User: The target is a rhodanese domain-containing protein from Lachnospiraceae, possibly just one domain of it, and the binder is a 70-residue minibinder.

Target sequence: MIKMNIEYISVKSLEEYINNVNAIIIDLRDYSEYKKGHVPNAVNIELENLSRYRRKLDKYKDIVLYCDRGSISLLASRELSKLGYHVINVAGGFHYYKGKISTTTNLLVD

Starting binder: DLLRFVFELQGELFRLVVNADVSEEKVYRIAEYIVEQADRFLEENPDASEEEARRLAERIGRYVDRVIAE

Structure prediction before any mutation:
């Protein structure tokens, strides 16, 4: 039996990662929804593009994933965990998030 | 509280799906079902007990086991 390296956290616990330089927060929703408001410092990356950015993700200790309600982020969590990343899946997704909202477009660099 | 407890149970259900040797399509189908059931439960039962939430999770778990075995 293979155990995936996936942690499940609440939307409240997600706030602890916003200013953590060793974590990246990935918003898996459509760009149109990301523009309307997203978790501060979150980078918008669609599920099908995650593997394309792998090298840029290697430096992060924690890959925090959210989508609207949690289903797409589970798929993304499974994919990244198979590649060896420590993945944090946000239960309930953005729908249940009540923290601060940003509209700043954040880009994954390098 | 009820919201936190429901999402802890959702995480347990997600562990069943993510560790299963099934296609991405089946993982997505089951994940959508789990998410829908949690959302519906919370909307329809804002004052539910933890035991009511656990009973729902057990029913969902049996469904998940069945779909994985297909």
């Amino acid at each position: 039996m293979i155990k995936m390296n996936i942690e499940y956290i609440s939307v409240k616990s997600l706030e602890e990662y916003i200013n953590n330089v060793n974590a990246i927060i990935i918003d898996l929703r459509d760009y149109s929804e990301y523009k309307k408001g997203h978790v501060p410092n979150a980078v918008n990356i669609e599920l099908e593009n995650l593997s394309r950015y792998r090298r840029k993700l290697d430096k992060y200790k924690d890959i925090v994933l959210y989508c609207d309600r949690g289903s797409i982020s589970l798929l993304a969590s499974r994919e990244l965990s198979k590649l060896g990343y420590h993945v944090i899946n946000v239960a309930g997704g953005f729908h249940y998030y009540k923290g601060k909202i940003s509209t700043t477009t954040n880009l994954l660099v390098d | 509280d009820l919201l936190r407890f429901v999402f802890e149970l959702q995480g347990e259900l997600f562990r069943l799906v993510v560790n299963a040797d099934v296609s991405e399509e089946k993982v997505y189908r089951i994940a959508e079902y789990i998410v829908e059931q949690a959302d519906r439960f919370l909307e329809e039962n804002p004052d539910a007990s933890e035991e009511e939430a656990r009973r729902l999770a057990e029913r969902i778990g049996r469904y998940v086991d069945r779909v994985i075995a297909e």

What is the site like?

Expert: It spans the target's helical residues S71, I72, L74, L75, R78, K82 and Y96, strand residues I6, Y8 and N89, and loop residues M1, M4, R69, G70, A91, G92 and K98. The binder meets it with two helices and their connecting loop. Every structure here, and every gain, loss or tie, is computed rather than measured.

User: In the first round, is predicted binding worse or better with F14->N?

Expert: Worse. The binder's F14, in its first helix, rests against the target's Y8 and L74. Asparagine yields no reliable placement, probably because a small polar amide cannot replace a ring on that hydrophobic patch.

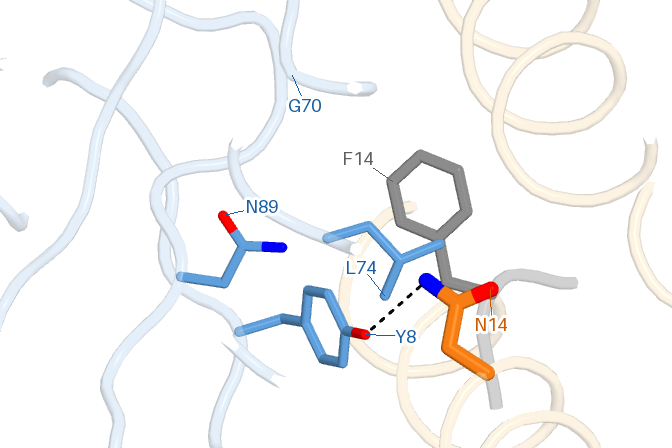
F14->N near the target's Y8, G70, L74 and N89, with the old side chain gray, the new one orange and target residues blue. The close-ups each come from a single predicted structure, whose polar contacts are dashed; the discussion ignores those that don't recur across predictions.

User: Does V22->W leave the predicted affinity intact?

Expert: No, it drops. The binder's V22, in the loop, hydrogen-bonds through its backbone to the target's R78. With tryptophan the complex becomes uncertain, perhaps because its bulk distorts the loop.

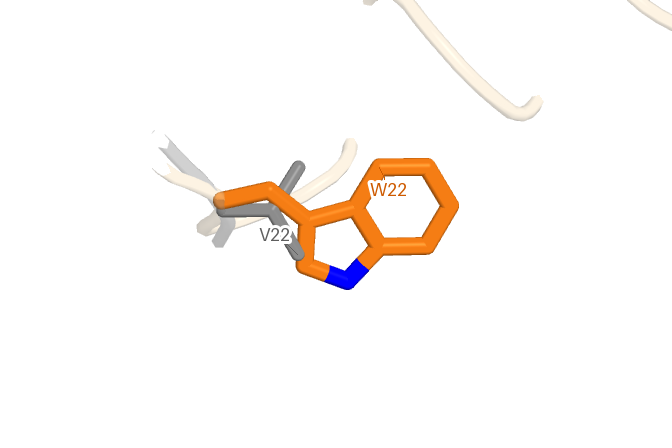
V22->W, with no target residue close enough to draw.

User: Could you say whether V27->E is predicted to favour binding?

Expert: No, it is unfavourable. V27, in the binder's second helix, lies against the target's L75 and R78. Glutamate might seem a partner for arginine, but no convincing pose emerges. Burying a charge beside leucine is likely too costly.

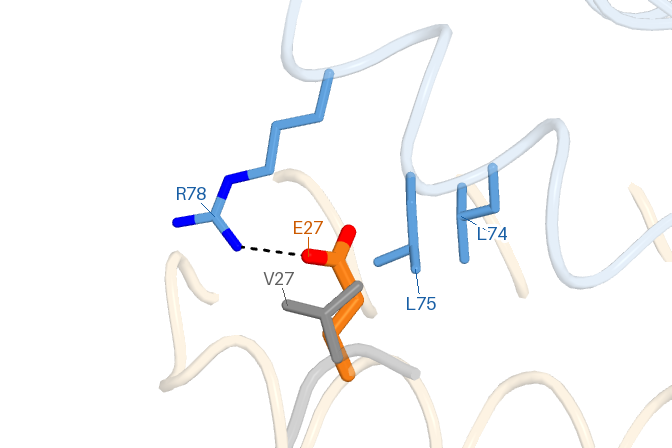
V27->E beside the target's L74, L75 and R78.

User: Is modelled binding worse or better with E24->P?

Expert: Better. The binder's E24, early in the second helix, sits near the like-charged E79 of the target. Proline only brushes the target's L75, R78 and E79, and the binder's Y28 loses contact with L75. The gain plausibly comes from removing repulsion, and proline often suits a helix's first turn. The edit joins the best design so far.

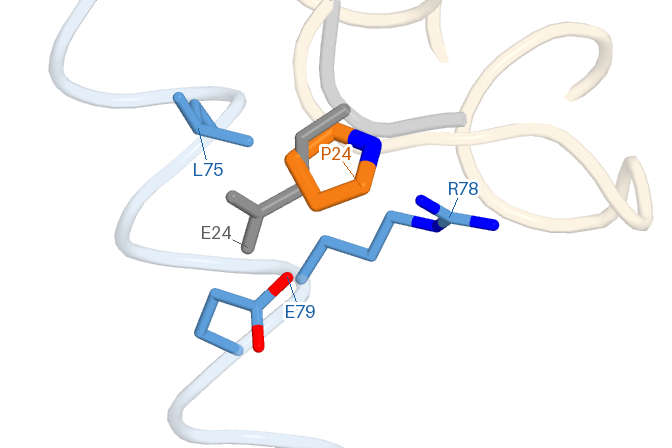
E24->P beside the target's L75, R78 and E79.

User: Does the expected affinity survive F7->Y?

Expert: No, it falls sharply. F7, in the binder's first helix, fits against the target's A91, G92 and Y96. Tyrosine adds just a hydroxyl, yet the binder cannot be placed with confidence. That spot may lack room or a hydrogen-bond partner for it.

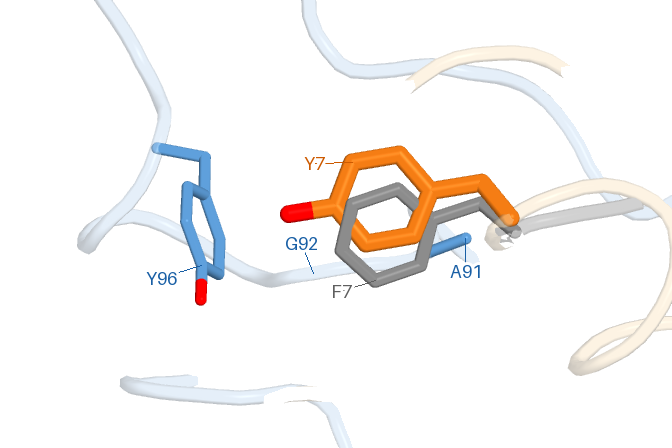
F7->Y beside the target's A91, G92 and Y96.

User: Is L3->W a favourable edit in the predictions?

Expert: No, unfavourable. Near the start of the first helix, the binder's L3 touches the target's Y96. Tryptophan contacts the target's V11 instead, while the binder's V18 picks up the target's M4. Leaving Y96 may cost more than these contacts repay.

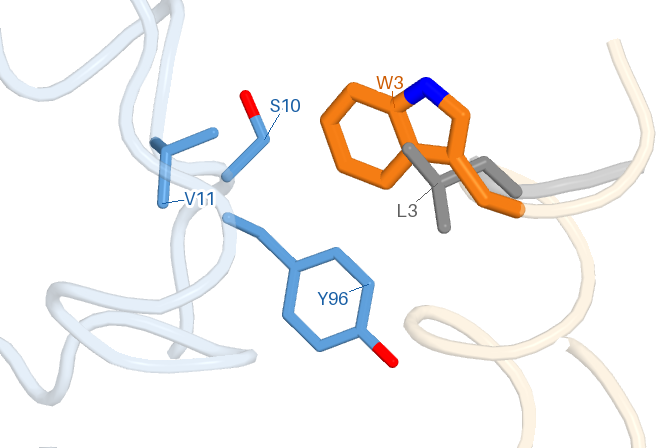
L3->W near the target's S10, V11 and Y96.

User: Is predicted binding worse or better with A20->W and V27->I together?

Expert: Far worse. The binder's A20, ending the first helix, makes a backbone hydrogen bond to the target's R78, which V27 also touches. The pair gives no dependable pose. Crowding around that arginine is possible, but neither edit can be blamed individually.

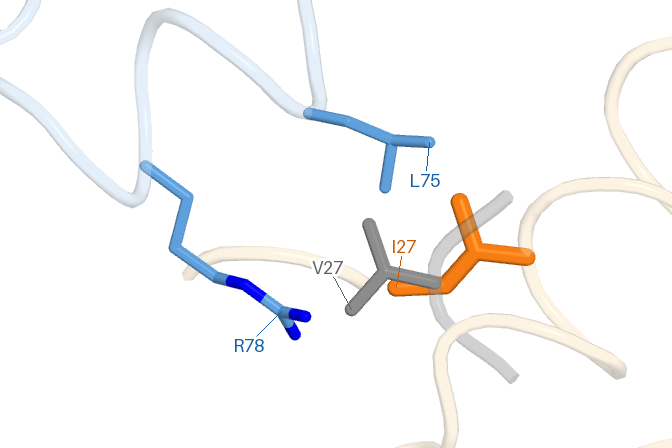
V27->I beside the target's L75 and R78.

User: Does R15->M preserve the computed affinity?

Expert: No, it drops steeply. R15, in the binder's first helix, lies against the target's Y8, and methionine leaves the placement unresolved. Arginine's flat, charged tip may suit that aromatic ring in a way a neutral chain does not.

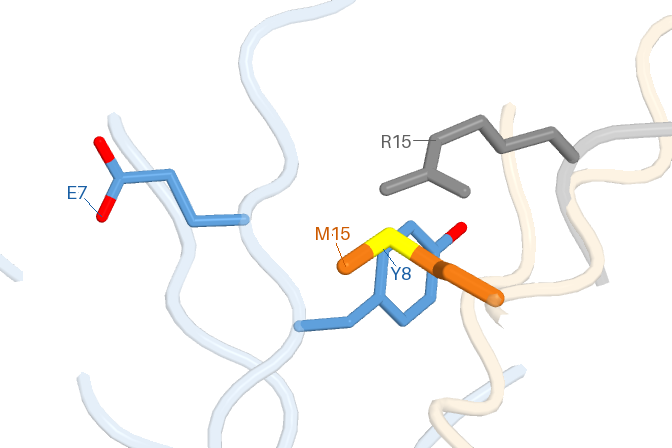
R15->M, laid onto the earlier design's pose, near the target's E7 and Y8.

User: Would D21->K be expected to favour binding?

Expert: No, it is strongly unfavourable. The binder's loop residue D21 only grazes the target's R78, yet lysine gives no trustworthy complex. A positive charge near the target's R78 and K82 is probably repelled.

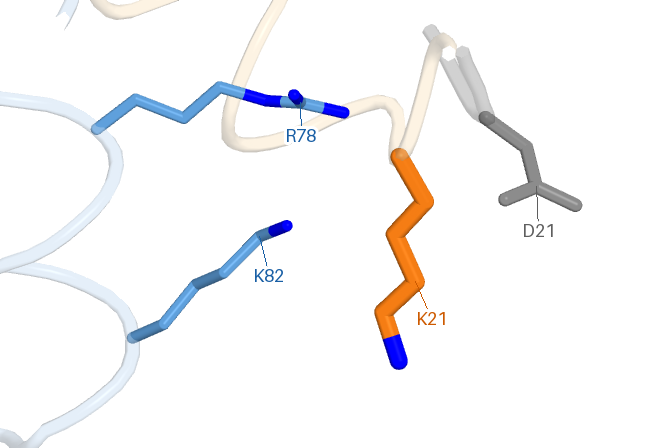
D21->K, laid onto the earlier design's pose, near the target's R78 and K82.

User: Is modelled binding worse or better with V27->F?

Expert: Worse. Phenylalanine keeps valine's contacts with the target's L75 and R78 and adds L74. The binder's V18 gains the target's M4, and its D21 forms a salt bridge with the target's K82. However, the binder's V18 and A20 lose their backbone hydrogen bonds to R78, and V18 stops packing against it. The rigid ring may fit awkwardly despite its reach.

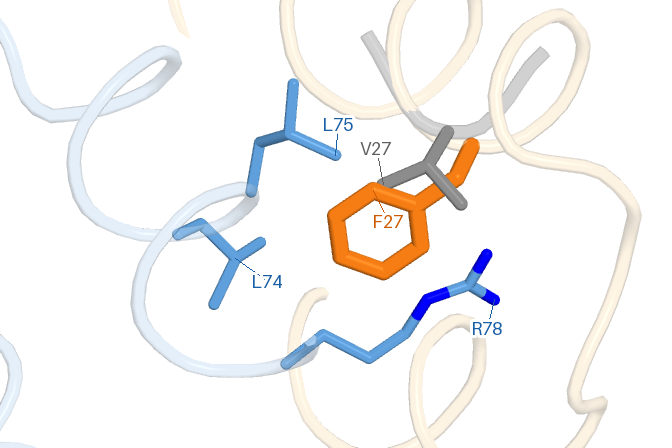
V27->F beside the target's L74, L75 and R78.

User: Does F14->I leave the predicted affinity intact?

Expert: No, it falls a long way. Isoleucine is hydrophobic, but like asparagine it yields no reliable pose. This suggests that the target's Y8 and L74 need the size or flat shape of the binder's phenylalanine.

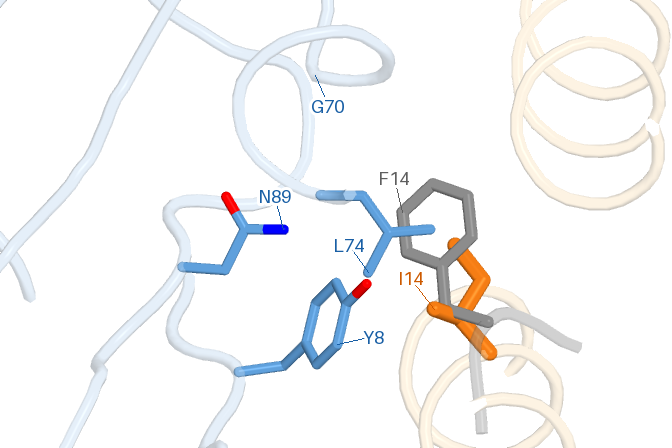
F14->I near the target's Y8, G70, L74 and N89.

User: Are V27->P and E32->K predicted to be favourable together?

Expert: No, very unfavourable. In the binder's second helix, V27 meets the target's L75 and R78, while E32 touches and hydrogen-bonds to the target's S71. The variant's position is uncertain. Proline could disrupt the helix and lysine could forfeit the bond, but their effects cannot be separated.

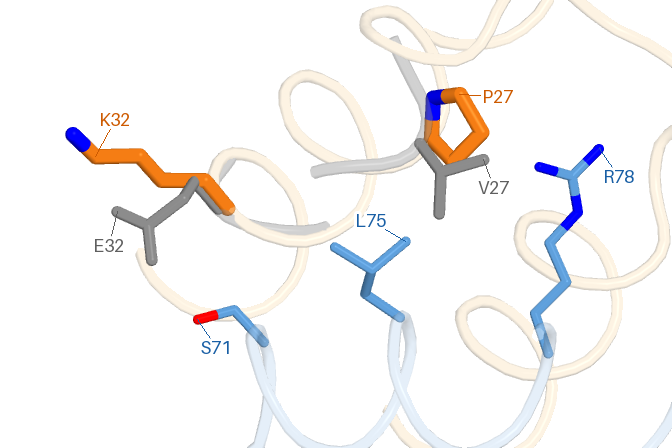
V27->P and E32->K, laid onto the earlier design's pose, near the target's S71, L75 and R78.

User: Is computed binding worse or better with V18->T and E32->D?

Expert: Much worse. V18, in the binder's first helix, contacts the target's I6, L74 and R78, with a backbone hydrogen bond to R78. Threonine keeps I6 and L74 and hydrogen-bonds to the target's Y8, but loses R78. The binder's shorter D32 scarcely reaches the target's S71, losing that hydrogen bond. Either loss could matter.

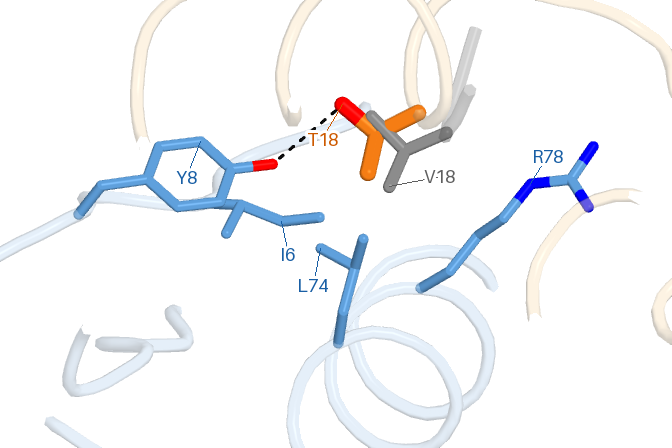
V18->T among the target's I6, Y8, L74 and R78.

User: Does the expected affinity hold with N19->Y?

Expert: No, it drops greatly. N19, late in the binder's first helix, has only glancing contact with the target's M4, and tyrosine gives no credible placement. So faint a contact does not explain the loss.

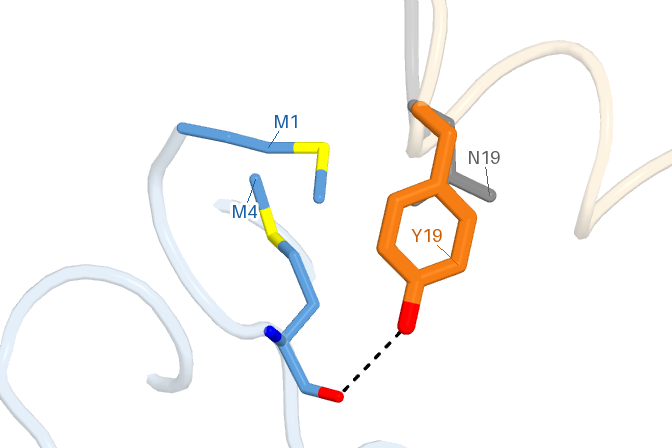
N19->Y near the target's M1 and M4.

User: Do the predictions favour P24->M with V27->W?

Expert: No, they are strongly against the pair. The binder's P24 skims the target's L75, R78 and E79, and its V27 rests on L75 and R78. Enlarging both leaves the complex unresolved, perhaps through crowding, though either edit could be responsible.

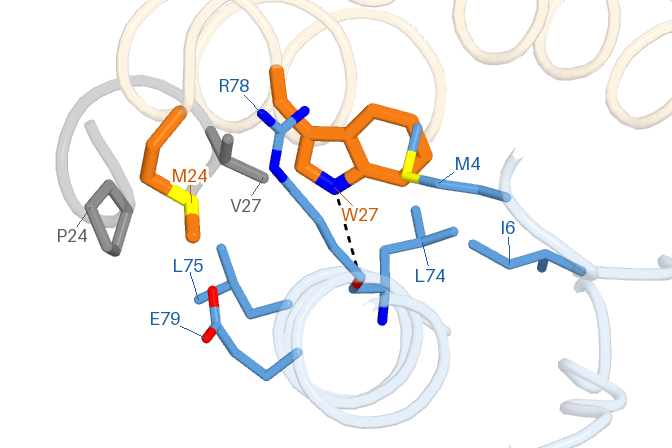
V27->W and P24->M near the target's M4, I6, L74, L75, R78 and E79.

User: Is predicted binding worse or better with V27->L?

Expert: Far better, and the edit joins the best design so far. Leucine extends valine's contacts with the target's L75 and R78 to L74. The binder's D21 now forms salt bridges with the target's R78 and K82. The binder's V18 trades the target's I6 for M4, and both it and the binder's A20 lose their backbone bonds to R78.

Phenylalanine makes similar changes with the opposite outcome, so reaching L74 is not enough. Leucine's smaller, more flexible side chain may fit better and allow the D21 bridge to R78, which the phenylalanine variant lacks.

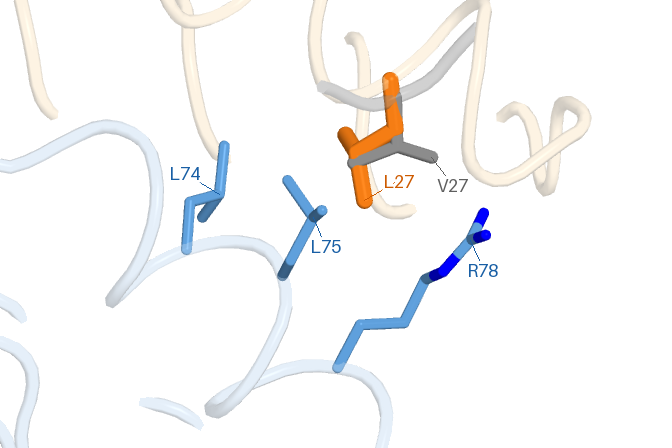
V27->L beside the target's L74, L75 and R78.

User: Do L3->E and G11->A leave the modelled affinity intact?

Expert: It actually increases, and both enter the best design so far. The binder's E3 retains leucine's contact with the target's Y96. In the same helix, G11 hardly meets the target's Y8, whereas alanine sits against it. The binder's V18 loses contact with the target's R78. Alanine may fill a gap and steady the helix, and glutamate may suit the target's nearby K98, but neither is tested alone.

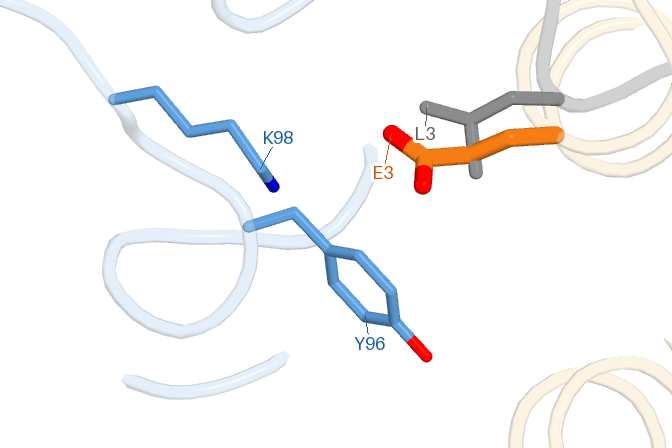
L3->E near the target's Y96 and K98.

User: Is D1->S expected to be favourable?

Expert: It is about neutral and is not kept. Neither residue at the binder's N-terminus makes lasting contact with the target, which probably explains the tie. The binder's V18 and D39 gain packing against the target's R78 and Y96, respectively, without clear benefit.

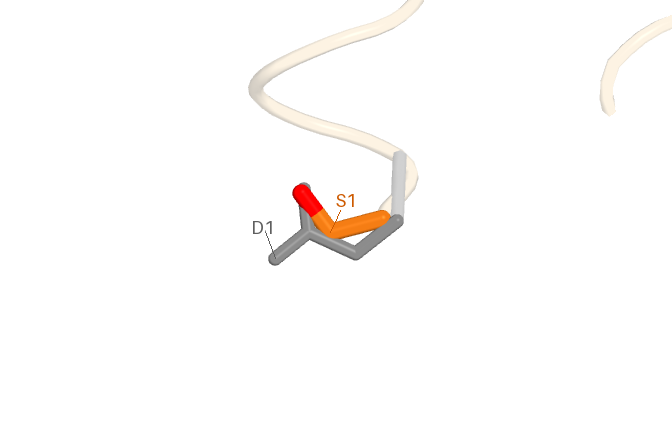
D1->S, with no target residue close enough to draw.

User: Is predicted binding worse or better with Q10->R and Y28->L?

Expert: Neither, it is about unchanged, and the pair is not kept. Q10, in the binder's first helix, grazes the target's A91 and G92, whereas arginine hydrogen-bonds to the backbone of the target's R69. In the second helix, Y28 covers the target's I72 and L75, and leucine shifts to S71 and I72.

The binder's V18 gains the target's I6 and R78, and its A31 gains L74. But the binder's D21 loses its salt bridges, and its E32 loses the hydrogen bond to S71. These changes may cancel.

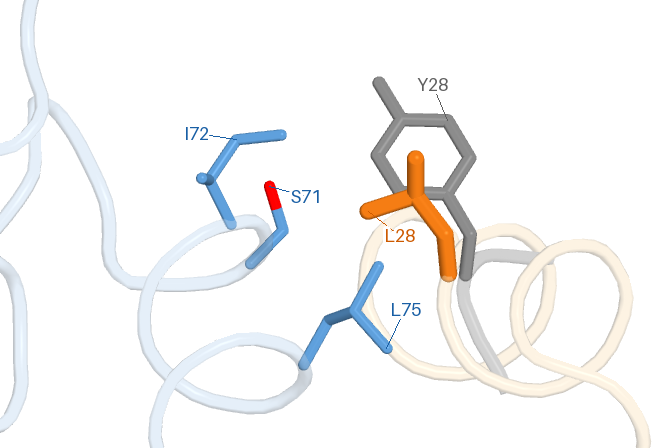
Y28->L beside the target's S71, I72 and L75.

User: Which design is best overall?

Expert: The one carrying E24->P, V27->L, L3->E and G11->A. It is predicted to bind far better than the start, with a confidently modelled interface.

Final binder: DLERFVFELQAELFRLVVNADVSPEKLYRIAEYIVEQADRFLEENPDASEEEARRLAERIGRYVDRVIAE

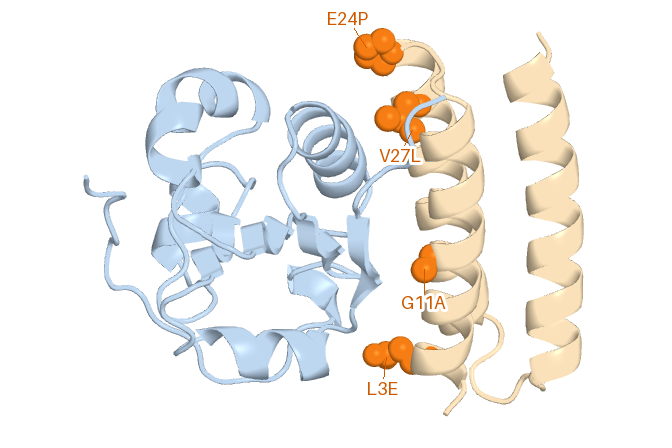
The whole final complex, with the target pale blue, the binder pale orange and side chains that differ from the start as orange spheres.

User: What does this target want from a binder?

Expert: On the binder's first helix, the predictions favour F7 against the target's A91, G92 and Y96, and F14 against its Y8 and L74. The binder's R15 and a small A11 also meet Y8, while a hydrophobic V18 covers the target's M4 and L74. Glutamate is accepted at binder position 3, at least alongside A11.

In the binder's loop, they favour an acidic D21 facing the target's R78 and K82, and a compact V22 whose backbone bonds to R78. On the second helix, they favour proline at 24 and especially leucine at 27, against the target's L74, L75 and R78. The binder's Y28, A31, E32 and V35 cover the target's stretch from R69 to L75, its D39 pairs with R69 and bonds to Y96, and its L42 rests on Y96. Those contacts persist, though none is tested by a single edit.

In the binder, the predictions argue against tyrosine at 7 or 19, asparagine or isoleucine at 14, methionine at 15, tryptophan at 3 or 22, and glutamate or phenylalanine at 27. They also disfavour placing like charges together, whether lysine at 21 by the target's R78 and K82 or glutamate at 24 by its E79.